# Reading a nanobody interface on an anti-sigma factor antagonist

Target, an anti-sigma factor antagonist from Streptomycetaceae: MSELGLASRPGKPRELLPRLSITTTTATGAVVVVRLDGEVDEEDRPRLASALTRALRNHPRRLVVDLSGLAFCYSVGLNALLTARRNARILGVEMTLAAPLPQTRRLLEITGTDRAFTVRNSVRTALADAPTPPAGRSS

Starting nanobody (VHH): QWQLVESGGGLVQAGGSLRLSCTASGFLLKDYLLGWYRQTAGNEREWVAFIFINGGTAYADSVKGRFTISRDNAKNTVYLQMNSLKPEDTAVYYCAAISLSRLTRSWGQGTPVTVSS

The site was mostly helical. Target residues L78, L82, L107, I110, T111 and T113 offered a largely nonpolar surface, alongside the more polar Y74, S75 and N79 and charged residues including E42, R85, R89, R106 and R115. The nanobody met it mainly with CDR2, CDR3 and its framework. Numbering is sequential along each chain and does not follow an antibody scheme.

All structures and mutation effects described here came from computation, with nothing measured at the bench. Each round tested one mutation against the baseline, meaning the best design up to that point.

## CDR1 and CDR2 around target T111

Round 1 tried L33M in CDR1, and predicted binding was about the same. The leucine had only grazed target L78 and T111, whereas the methionine rested against T111. Trading one medium-sized hydrophobic side chain for another brought no clear benefit despite the fuller contact, so L33 stayed.

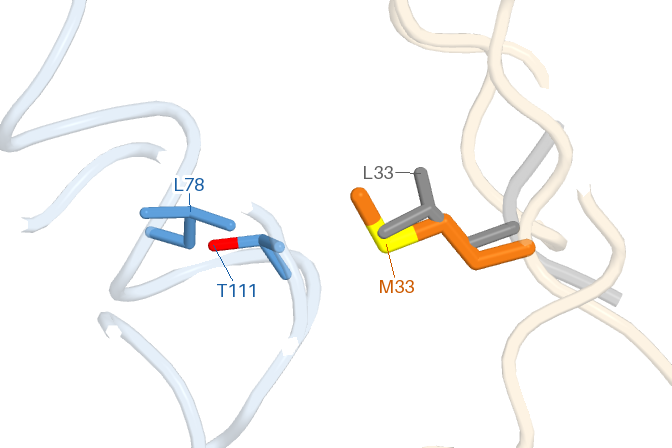
L33M beside target L78 and T111, with the old side chain in gray, the new one in orange and target residues in blue. Each close-up shows one of several predicted models, with close polar atoms joined by dashes; a bond that most other predictions lack is treated as absent in the text.

In round 2, the CDR2 mutation F50Q sharply decreased predicted affinity. The phenylalanine had lain against target L82, T111 and T113, and with glutamine the complex could not be modelled reliably. A flexible, polar amide was probably a poor substitute for a flat ring covering a leucine and threonine methyl groups.

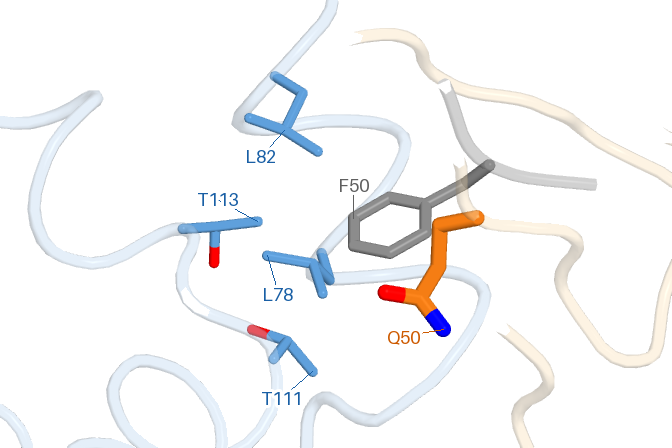
F50Q with target L78, L82, T111 and T113.

Round 3 tested F50S, which was also predicted to bind far worse than the baseline. Again, no trustworthy binding arrangement emerged. Serine would leave most of the ring's space empty, and the two results together suggested that this patch needed nonpolar bulk. F50 was retained.

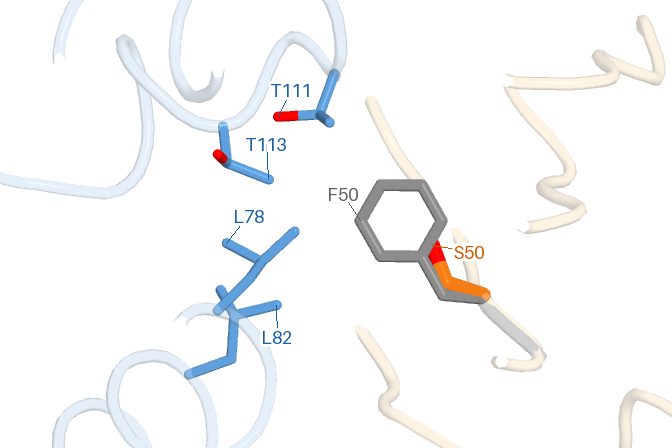
F50S laid onto the earlier design's pose, with target L78, L82, T111 and T113.

## CDR3 at target Y74 and S75

Round 4 introduced L100D in CDR3, and predicted affinity increased. The leucine had sat against target Y74, S75 and L107. Aspartate gave up L107, stayed in contact with Y74 and S75, and formed hydrogen bonds to both the backbone and the side chain of S75.

A short carboxylate is well suited to accepting hydrogen bonds from a backbone NH and a neighbouring hydroxyl, and these apparently outweighed the lost hydrophobic contact. L100D became part of the baseline.

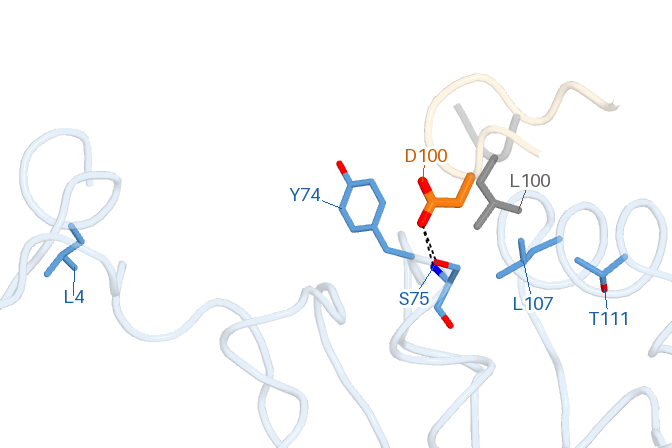
L100D among target L4, Y74, S75, L107 and T111.

With D100F in round 5, the design underperformed the new baseline in silico. Phenylalanine touched target Y74, S75 and L107, much as leucine had, but lost the hydrogen bonds to S75. Elsewhere, binder R45 gained a backbone hydrogen bond to target R115, and binder I98 and L103 picked up contact with target I110. Those additions did not appear to repay the loss at S75.

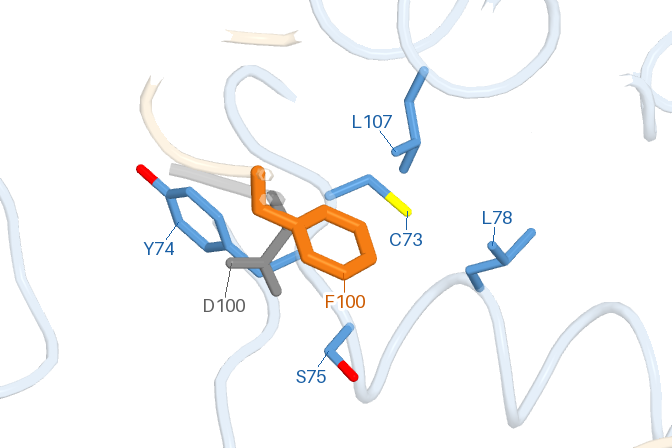
D100F with target C73, Y74, S75, L78 and L107.

Predicted binding was likewise weaker for D100M in round 6. Methionine reached target Y74, S75 and L107 without hydrogen bonding to S75, while binder L103 gained a backbone hydrogen bond to target R106. Branched, aromatic and flexible hydrophobic residues had now all trailed aspartate, which pointed to polar chemistry mattering more than shape here.

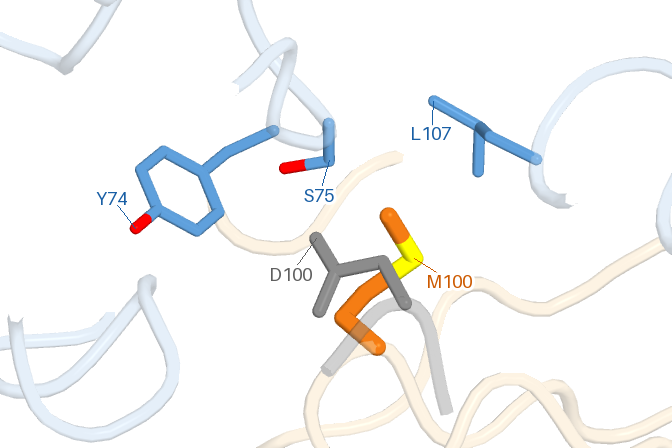
D100M near target Y74, S75 and L107, with the old binder laid onto the new pose.

Round 7 made the conservative mutation D100N, and predicted affinity decreased. Asparagine preserved the contacts with target Y74 and S75, including the hydrogen bonds to the serine's backbone and side chain, so the contact pattern did not explain the drop. One possibility was that a charged carboxylate accepted those bonds more strongly than a neutral amide. The baseline kept D100.

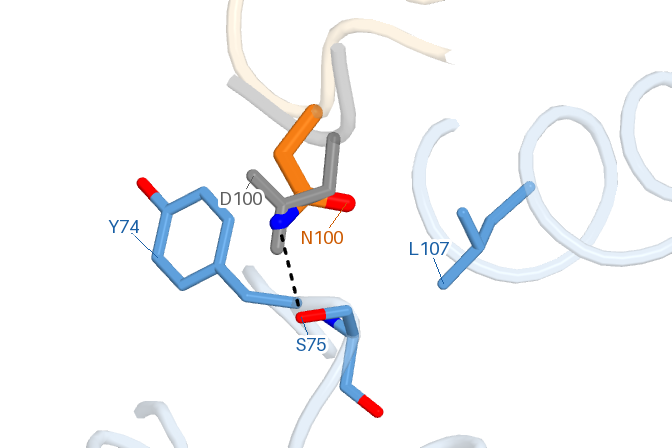
D100N alongside target Y74, S75 and L107.

## CDR1 beside target S75

Round 8 returned to CDR1 with L33E, and predicted binding was much weaker. In the baseline carrying D100, binder L33 leaned on target S75, but the glutamate variant could not be placed on the target with confidence. Burying a charge may have been costly, particularly with binder D100 already engaging the same serine.

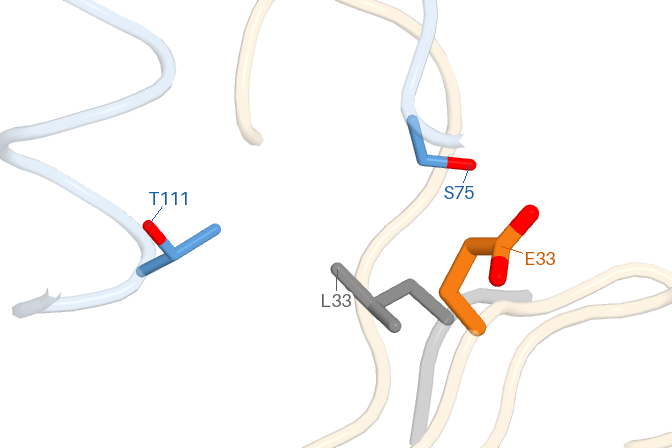
L33E laid onto the earlier design's pose, with target S75 and T111.

L33S, in round 9, underperformed by a wide margin in silico. It too gave no dependable model of the complex. Serine is uncharged, so charge alone could not account for both losses. With methionine tolerated earlier, the simplest reading was that position 33 needed a hydrophobic side chain of moderate size, either to fill the interface or to support the nearby loops. Leucine remained.

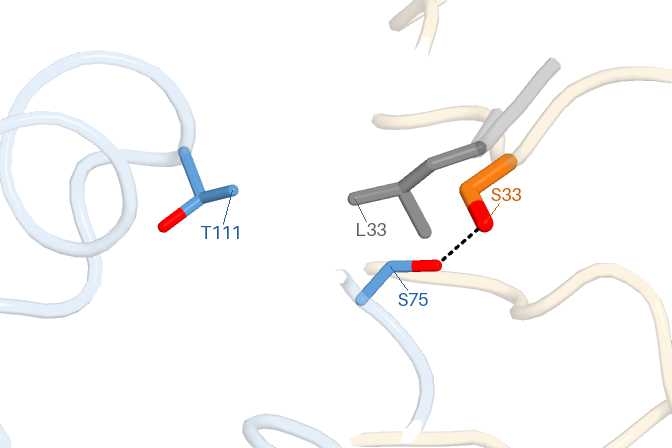
L33S next to target S75 and T111.

## CDR3 alongside target Y74

In round 10, S101R outperformed the baseline in silico. The CDR3 serine had made only glancing contact with target Y74, whereas arginine lay against that tyrosine and hydrogen bonded to it. Arginine combines a long stem with a flat hydrogen-donating tip, and the extra reach probably let it use a surface that serine had left mostly free. S101R was carried forward with L100D.

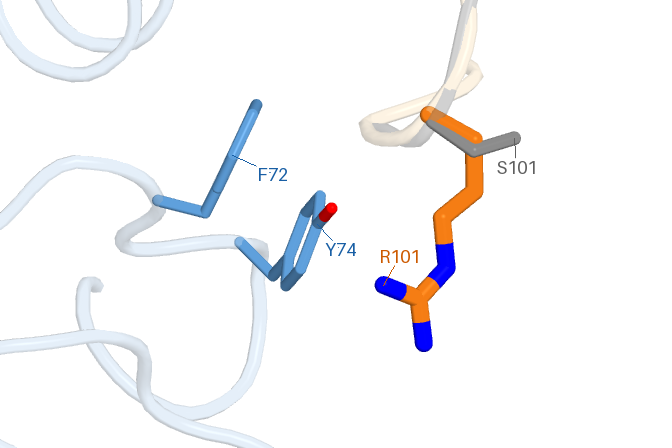
S101R with target F72 and Y74.

## CDR2 along the target's S75 to R86 stretch

Round 11 tested A58E in CDR2, leaving predicted affinity essentially unchanged. Alanine had contacted target L82. Glutamate kept that contact, added packing and a hydrogen bond with target T83, and formed a salt bridge with target R86. Meanwhile, binder N54 lost its hydrogen bond to target E42. That loss, or the cost of stripping water from the new charge, may have cancelled the gains, and A58 was kept.

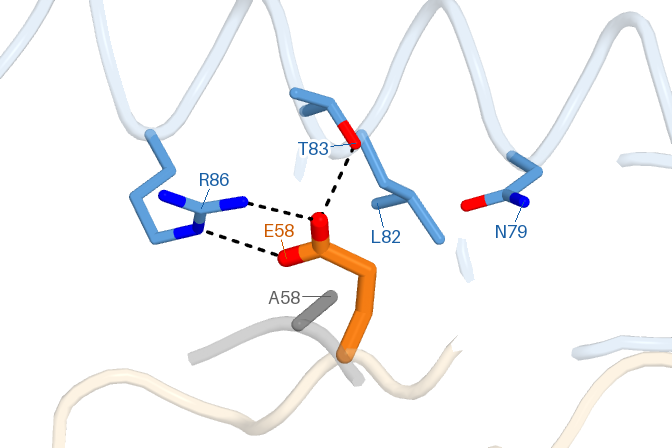
A58E with target N79, L82, T83 and R86.

The round 12 variant, I53P, was predicted to bind about as well as the baseline. Both residues at this CDR2 position merely brushed target S75. The isoleucine seemed to contribute little, and the loop apparently accommodated proline's restricted backbone. The mutation was not adopted.

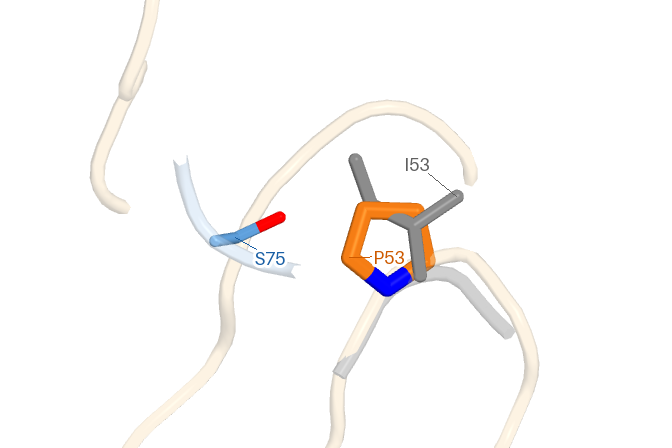
I53P near target S75.

## CDR3 against the target's Q103 to I110 stretch

Round 13 shortened a CDR3 side chain with L103V, and predicted affinity decreased steeply. Leucine had nestled against target R106 and L107. Valine kept R106 but touched I110 in place of L107, and over in CDR2, binder N54 lost both its hydrogen bond and its packing with target E42.

Valine branches closer to the backbone and reaches less far, so it may have altered how the whole nanobody sat. Being hydrophobic was evidently not enough here, and L103 stayed.

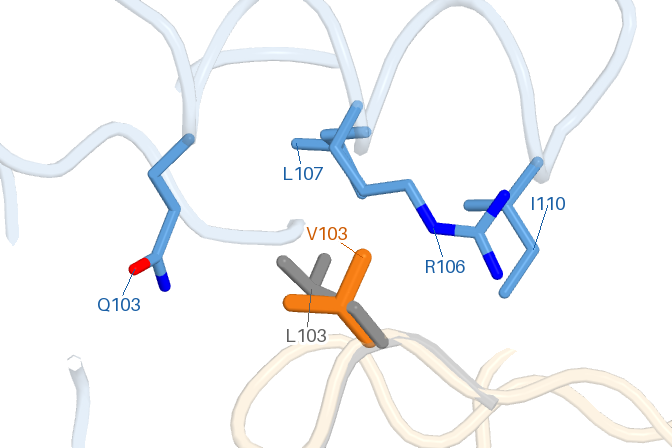
L103V with target Q103, R106, L107 and I110, the old binder laid onto the new pose.

## CDR1 away from the contact surface

For L29I in round 14, predicted binding held roughly level. Neither isomer made a persistent contact with the target. Binder L33 lost its contact with target S75 at no evident cost, hinting that the value of L33 lay in more than that one interaction. The baseline retained L29.

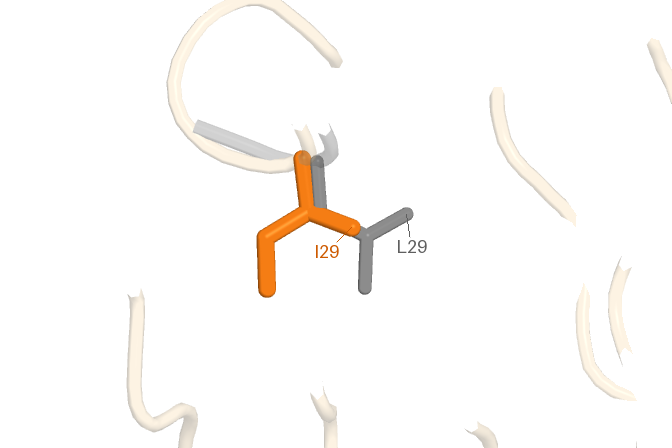
L29I with the old binder laid onto the new pose and no target residue close enough to draw.

## CDR2 facing target L82

Round 15 tried A58I, which was predicted to bind far worse than the baseline. Alanine had fitted against target L82, while the isoleucine variant yielded no reliable placement. Size alone was an unlikely cause, since glutamate had been tolerated. Isoleucine's branch next to the backbone may have crowded a spot from which glutamate could extend toward polar partners. A58 was left in place.

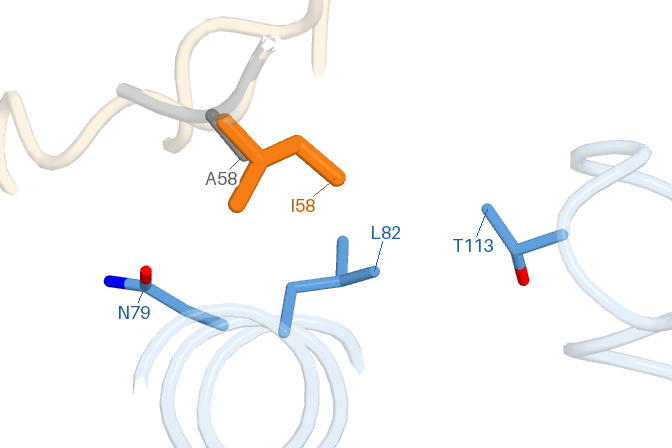
A58I laid onto the earlier design's pose, with target N79, L82 and T113.

## The whole interface

The best design carried L100D and S101R, and it was predicted to bind far better than the starting nanobody, with a confidently modelled interface.

Final sequence: QWQLVESGGGLVQAGGSLRLSCTASGFLLKDYLLGWYRQTAGNEREWVAFIFINGGTAYADSVKGRFTISRDNAKNTVYLQMNSLKPEDTAVYYCAAISDRRLTRSWGQGTPVTVSS

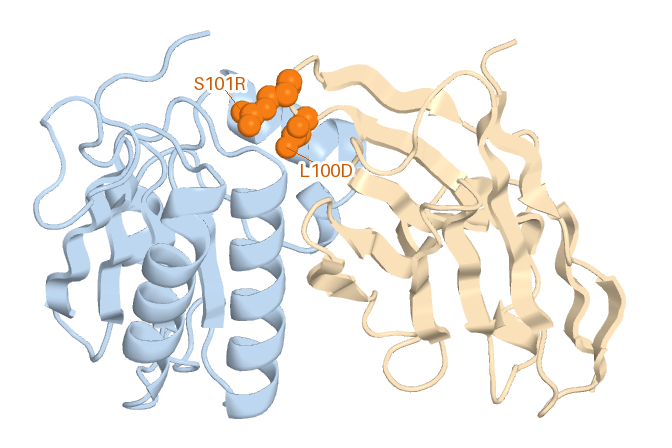
The final complex, with the target in pale blue, the binder in pale orange and the L100D and S101R side chains as orange spheres.

The predictions favored a binder that met target Y74 and S75 with specific polar groups: aspartate at position 100 to hydrogen bond with the serine, and arginine at 101 to engage the tyrosine. They also favored well-fitted hydrophobic residues, with binder F50 over target L82, T111 and T113, binder L103 against target R106 and L107, and leucine or methionine at binder position 33.

Other modelled contacts were never tested by mutation. These included aromatic packing by binder Y37, W47 and F52, and salt bridges from binder E44 to target R115 and from binder D61 to target R85 and R89.

On the binder, the predictions argued against polar replacements at 33 and 50, hydrophobic residues or a neutral amide at 100, and side chains branched close to the backbone at 58 and 103.